User: A phenylalanine on a loop stands out in the S1 motif domain of ribosomal protein bS1 from Chlamydia trachomatis serovar D. How does this nanobody meet it?

Target: GSDISGVVTKITAFGAFVELQNGIEGLIHVSELSEKPFAKIEDVLSIGDKVSAKVIKLDPDHKKVSLSIK

Starting nanobody: QVQLQESGGGLVQAGGSLRLTCALSERVSDDYILGWFRQPPGKEREFVASLDLGTGIAHYTDSVKGRFTISRDNAENTLYLQMNSLKTEDTAVYYCAALNIPPGGSSPGIEYWGQGTQVTVSS

Co-folded model of the target and the binder:
């Protein structure tokens, strides 16, 4: 649940990849981008955007970080 | 290279059910998220459902919650979307997709897409 800063590095249909301050890559799932409806992910985020995201799940076995900006 | 092929689309009356099937050309690891997207007529493609293979967590767009279920066959390279209580607004081309999320790397994930299957819900 902690906030962490990062920069958007890639947009996919499933969501946005974010390079975090510690150098680890996380994913903001498309369902975690906004509480309000949006037509496309590029309406909410762009590559290069700085974001502050909440960590919603760590999966140390797969070294994955799931993020939310809602 | 993972190849995806959808099947199970068709014409169905409102209130009816369909099950979509996505065949993957090879077994994929727990590093993948699998999903369904749809493109309604005259609209942009939108997210429907996803299944994270590592965590088992499923996500659904609000308009399909309680009606659609995403699942995977443990023994097969197959993803399903069970669609119940269909509405005319569910009419769309449905796409199966996969995203590889390699652990701990700086390399971005790779997306794979099927060709789509038409679902038409008549009133």
């Amino acid at each position: 649940g902690s906030d962490i800063s990062g920069v958007v590095t890639k947009i996919t249909a499933f969501g946005a990849f974010v390079e975090l301050q510690n150098g680890i890559e996380g994913l903001i799932h498309v369902s975690e981008l906004s509480e309000k409806p949006f037509a496309k992910i590029e309406d909410v985020l762009s590559i290069g955007d700085k974001v502050s995201a909440k960590v919603i799940k760590l999966d140390p076995d797969h070294k994955k970080v799931s993020l939310s900006i809602k | 290279q993972v190849q995806l092929q959808e099947s199970g689309g068709g014409l169905v009356q409102a209130g009816g059910s369909l099950r979509l099937t996505c065949a993957l050309s090879e077994r994929v690891s727990d590093d993948y998220i699998l999903g369904w997207f749809r493109q309604p007529p005259g609209k942009e493609r939108e997210f429907v459902a996803s299944l994270d293979l590592g965590t088992g967590i499923a996500h659904y767009t609000d308009s399909v919650k309680g009606r659609f279920t995403i699942s995977r066959d443990n023994a097969e390279n197959t993803l399903y979307l069970q669609m119940n209580s269909l509405k005319t607004e569910d009419t769309a081309v449905y796409y199966c997709a996969a995203l590889n999320i390699p652990p701990g790397g700086s390399s971005p994930g790779i997306e794979y897409w099927g060709q789509g299957t038409q679902v038409t819900v008549s009133s």

Advisor: With each chain numbered sequentially, that residue is target F14, surrounded by the binder's I33, F37, S50, A97 and L99. Nearby, the binder also meets target H29, K57 and K64. All structures and binding changes here are computed by a model, not measured.

User: The first step is V28I with I101T. Binder V28 has no steady contact, while I101 rests on target F17 and K64. What happens?

Advisor: Predicted binding is stronger, and both substitutions are kept. I28 stays off the target. T101 still meets F17 and hydrogen-bonds to K64, so a hydroxyl may suit this spot beside a lysine.

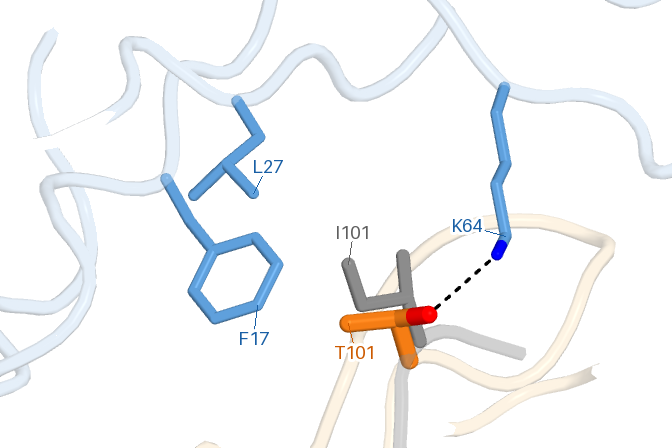
I101T with target F17, L27 and K64, the old side chain in gray, the new in orange and target residues in blue. Each close-up shows one of several predicted models, with close polar atoms joined by dashes; the text follows the consensus of the predictions, so the two can differ.

User: From there, what about A97I and G105R? A97 lies against target F14, and G105 grazes target E25.

Advisor: Predicted binding is much weaker, so neither stays. R105 reaches target T9 and forms a salt bridge with E19, but binder E111 loses target T12. I97 still meets F14 and may crowd it.

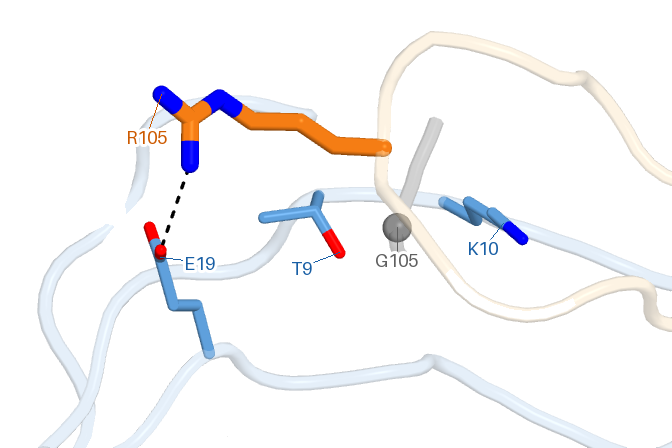
G105R with target T9, K10 and E19, the old binder overlaid on the new pose.

User: And I33W with G105F? I33 sits on target F14, and G105 again skims E25.

Advisor: The pair gives weaker predicted binding and is dropped. W33 extends to target L27 and H29, while F105 covers E19, G23, I24 and E25. Added contact doesn't explain a loss, though the large rings might strain their loops.

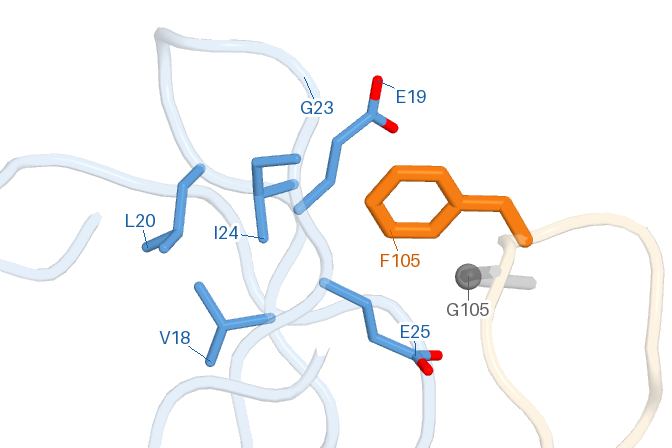
G105F with target V18, E19, L20, G23, I24 and E25.

User: Next come L34F and G104D, where the old residues only brush target F14 and K63, respectively.

Advisor: Predicted binding weakens, and both are discarded. F34 gets no better hold on F14, and D104 finds no steady partner. The contacts offer little explanation.

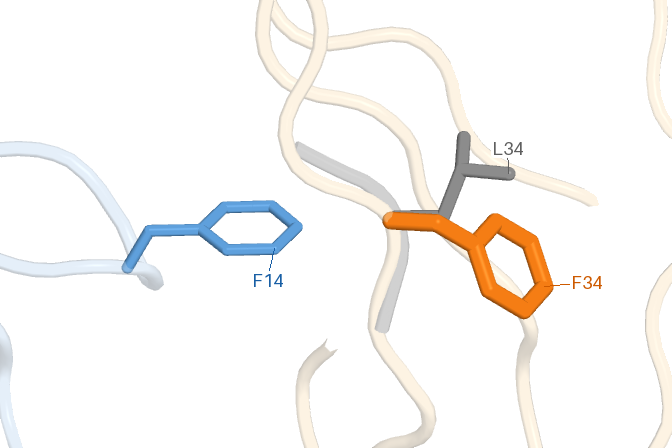
L34F with target F14.

User: What of D52N, G54A and A98S? D52 has a salt bridge to target K64, G54 grazes target H62, and A98 grazes F14.

Advisor: Predicted binding is about the same, and the set isn't adopted. A54 settles on H62, and S98 remains marginal. N52 loses the bridge and T101 its hydrogen bond, but new bonds to K64 from binder S107 and the P102 backbone may compensate.

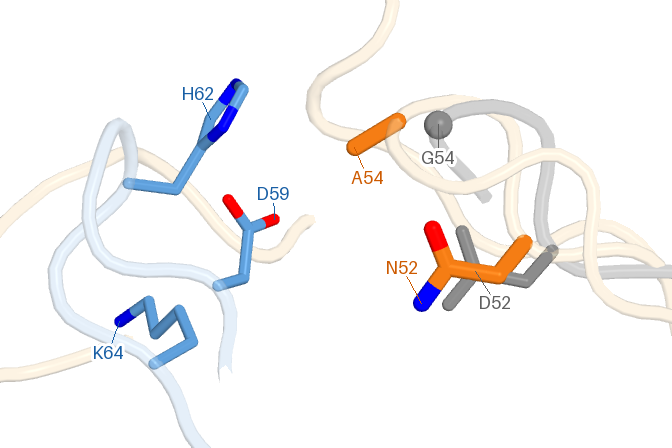
G54A and D52N with target D59, H62 and K64.

User: How about D31Y and H59F? D31 lightly touches target H62 and K64, and H59 leans on target H29.

Advisor: Predicted binding hardly moves, so the best design so far stands. Y31 meets H62, and F59 keeps H29 while adding target E32. Aromatic rings seem tolerated here, without evident benefit.

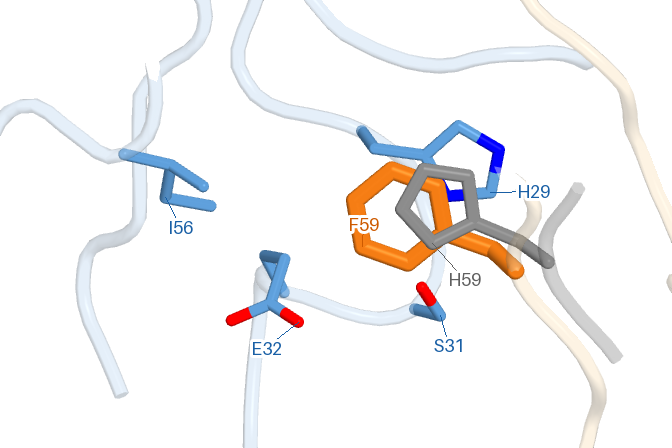
H59F with target H29, S31, E32 and I56.

User: Then I33V, G54L and A98M? I33 contacts target F14, while G54 and A98 just skim H62 and F14.

Advisor: These are set aside, as predicted binding is weaker. L54 reaches target H62 and K64, M98 gains nothing, and binder T55 loses target D59. The shorter V33 may cover F14 less well.

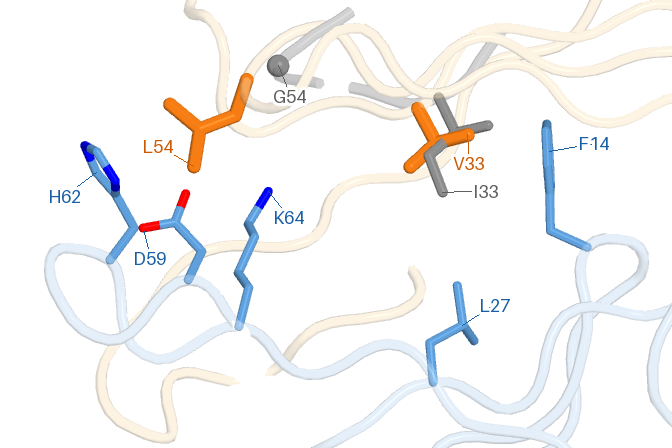
G54L and I33V with target F14, L27, D59, H62 and K64.

User: Take G54S, T55D, I57T and P108L. On the target, G54 brushes H62, T55 rests on D59, I57 on K57, and P108 grazes K10.

Advisor: Predicted binding gets stronger, and all four carry forward. S54 meets H62 and hydrogen-bonds to target K64. Target K57 gains a salt bridge from D55 and a hydrogen bond from T57, while L108 still only grazes K10. Giving the lysines polar partners plausibly helps, though no substitution is isolated.

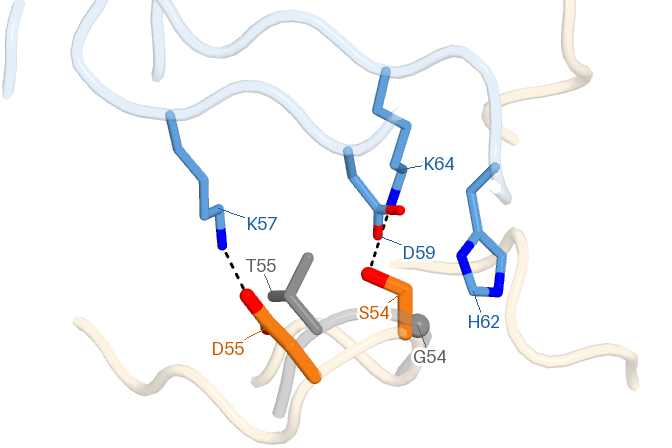
G54S and T55D with target K57, D59, H62 and K64.

User: What do A58T, P102K and I110R do? A58 and P102 have no steady contact, and I110 skims target K10.

Advisor: They make predicted binding stronger and join the best design so far. None forms a firm contact, but binder H59 hydrogen-bonds to target S31 and L108 settles on target F17. The effect may be indirect, through loop shape.

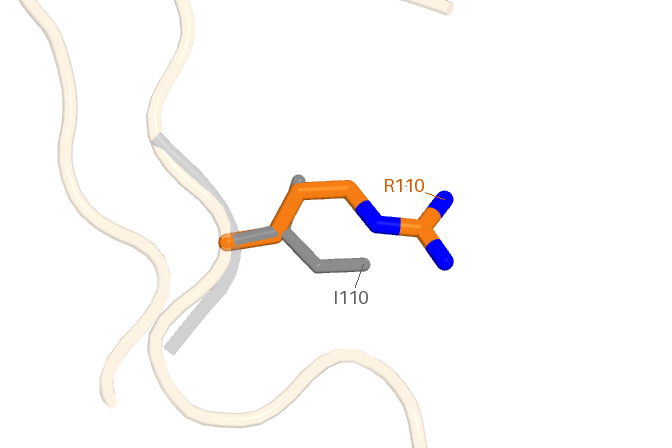
I110R, with no target residue close enough to be drawn.

User: Now D30S, S50A and T101K. D30 rests on target H62, S50 touches F14 and hydrogen-bonds to H29, and T101 now only brushes F17 and K64.

Advisor: Predicted binding is far weaker, and all three go. S30 loosens from H62, A50 cannot make the H29 bond, and K101 puts a positive charge beside K64. That lysine gains binder D31 but loses D52 and S54. Repulsion and lost bonds probably both contribute.

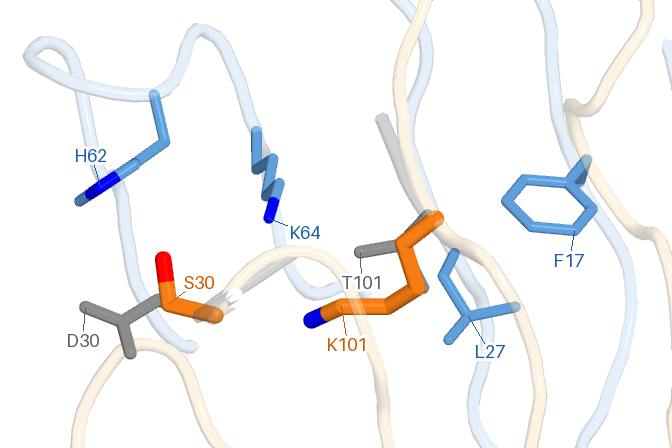
T101K and D30S with target F17, L27, H62 and K64.

User: And D30V, D52A and L99Y? D30 meets target H62, D52 pairs with K64, and L99 spans T12, F14 and F17.

Advisor: Much weaker predicted binding rules these out. V30 and A52 lose their contacts, and S54 loses its bond to K64. Y99 keeps the same neighbors but may fit poorly among them.

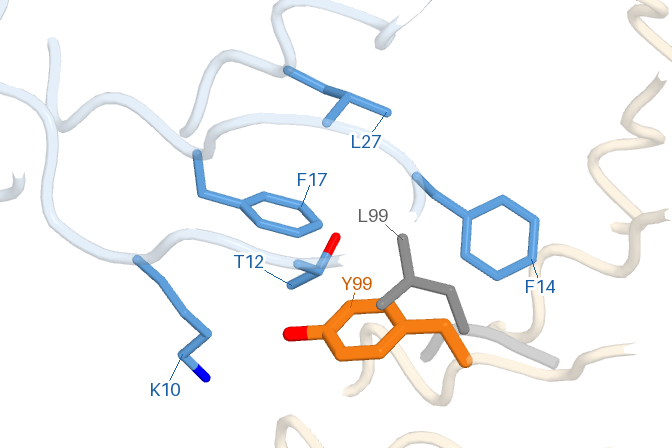
L99Y with target K10, T12, F14, F17 and L27.

User: What about G35L, A97P and L99M? G35 grazes target F14, A97 lies against it, and L99 covers T12, F14 and F17.

Advisor: The set is dropped, with far weaker predicted binding. All three new residues touch F14, and M99 adds target L27, yet binder I33 loses F14 and F37 loses target A13. Extra bulk may disturb the pocket, and proline could distort its strand.

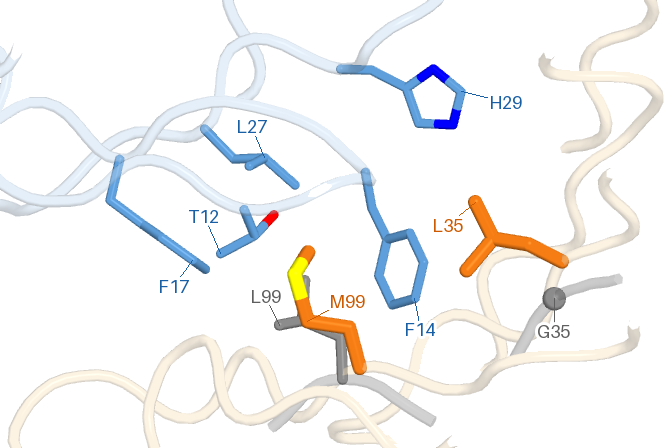
L99M and G35L with target T12, F14, F17, L27 and H29.

User: Suppose S54G, D55T, T101I and L108P restore starting residues. On the target, S54 engages H62 and K64, D55 pairs with K57, T101 brushes F17 and K64, and L108 covers F17 and E25.

Advisor: Predicted binding is weaker, so the reversions aren't kept. G54 loses contact, T55 merely touches K57, I101 rests on F17 and K64, and P108 makes a backbone bond to target K10. Losing the salt bridge and the leucine's packing may be the cost.

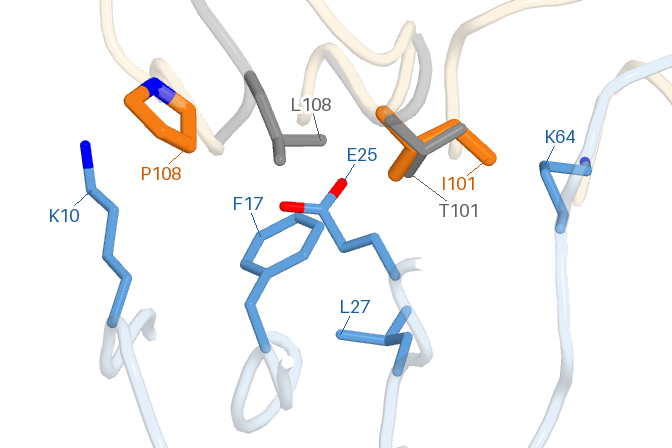
L108P and T101I with target K10, F17, E25, L27 and K64.

User: How do D55E, H59A, A97H and G109K fare? D55 pairs with target K57, H59 engages H29 and S31, A97 touches F14, and G109 skims K10, T12 and F17.

Advisor: Predicted binding becomes much weaker, and none is retained. E55 keeps the bridge but nears the like-charged target D59. A59 scarcely reaches H29, K109 has no partner, and H97 presses on target A13 and F14. Crowding at 97 is again a suspect among several.

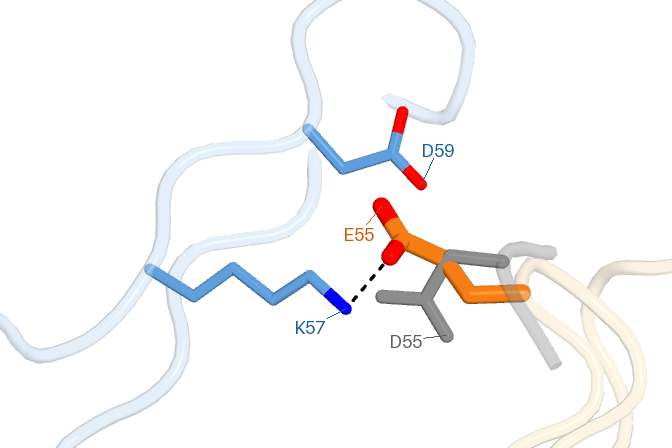
D55E with target K57 and D59.

User: What if I28V accompanies S54G? I28 has no steady contact, and S54 touches target H62 and hydrogen-bonds to K64.

Advisor: Predicted binding is essentially unchanged, and the best design so far stays. V28 remains off the target, and G54 only grazes H62. The serine's bond looks dispensable, perhaps offset by binder T57 bonding to target K57.

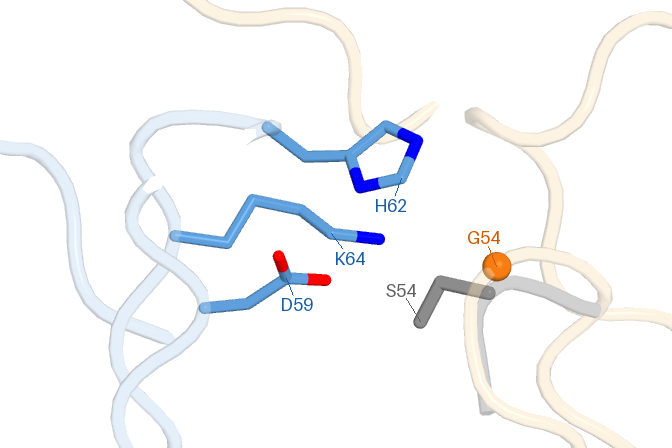
S54G with target D59, H62 and K64.

User: And S54N, L99I and N100I? S54 engages target H62 and K64, L99 spans T12, F14 and F17, and N100 brushes F17.

Advisor: Weaker predicted binding leaves these out. N54 keeps only H62, I100 stays marginal, and binder D31 replaces D52 as the salt-bridge partner of K64. I99 has the same neighbors, though its branching may suit them less.

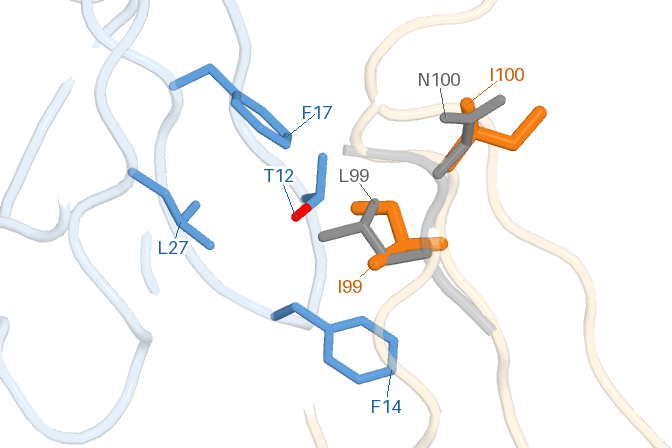
L99I and N100I with target T12, F14, F17 and L27.

User: Consider L34S, G35D, S54T and L108G. L34 and G35 graze target F14, S54 engages H62 and K64, and L108 covers F17 and E25.

Advisor: Predicted binding is far weaker, and these are dropped. S34 loses contact, T54 keeps only the K64 bond, and G108 trades packing for a backbone bond to target K10. D35 hydrogen-bonds to target H29 but puts charge against F14, which is probably costly. Replacing L34 may also loosen the nanobody's core.

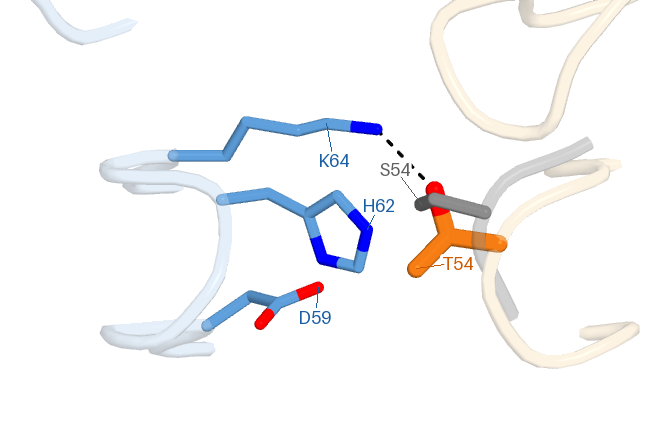
S54T with target D59, H62 and K64.

User: Which design comes out best overall?

Advisor: The one carrying V28I, G54S, T55D, I57T, A58T, I101T, P102K, P108L and I110R. Its modelled interface is confident, and predicted binding is much stronger than at the start.

Final nanobody: QVQLQESGGGLVQAGGSLRLTCALSERISDDYILGWFRQPPGKEREFVASLDLSDGTTHYTDSVKGRFTISRDNAENTLYLQMNSLKTEDTAVYYCAALNTKPGGSSLGREYWGQGTQVTVSS

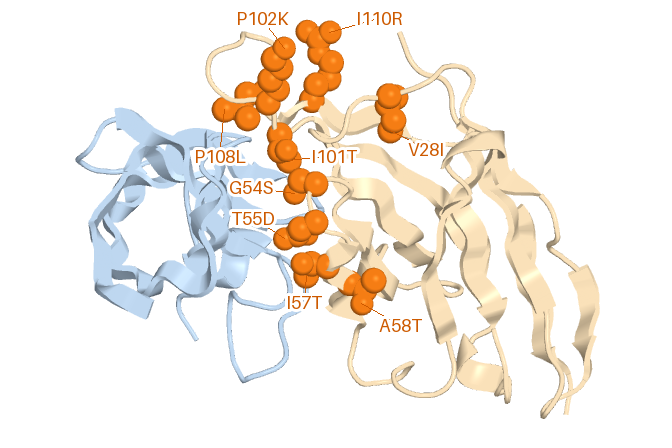
The final complex, target pale blue and binder pale orange, with side chains that differ from the start as orange spheres.

User: So what does this target want?

Advisor: The predictions favor a snug, mostly nonpolar pocket for target F14, built from binder I33, F37, A97 and L99, with 35 and 97 kept small. Binder L99 and L108 cover target F17, W113 meets A13, and F47, S50 and H59 surround target H29. Around the lysines they favor short acidic or hydroxyl side chains, with D55 facing target K57, and D52 and S54 facing K64, though the K64 contacts appear partly replaceable.

They disfavor sets that add bulk or charge around F14, place a lysine beside K64, or replace the glycines of CDR3. Because substitutions come in groups, each single-position preference remains an inference.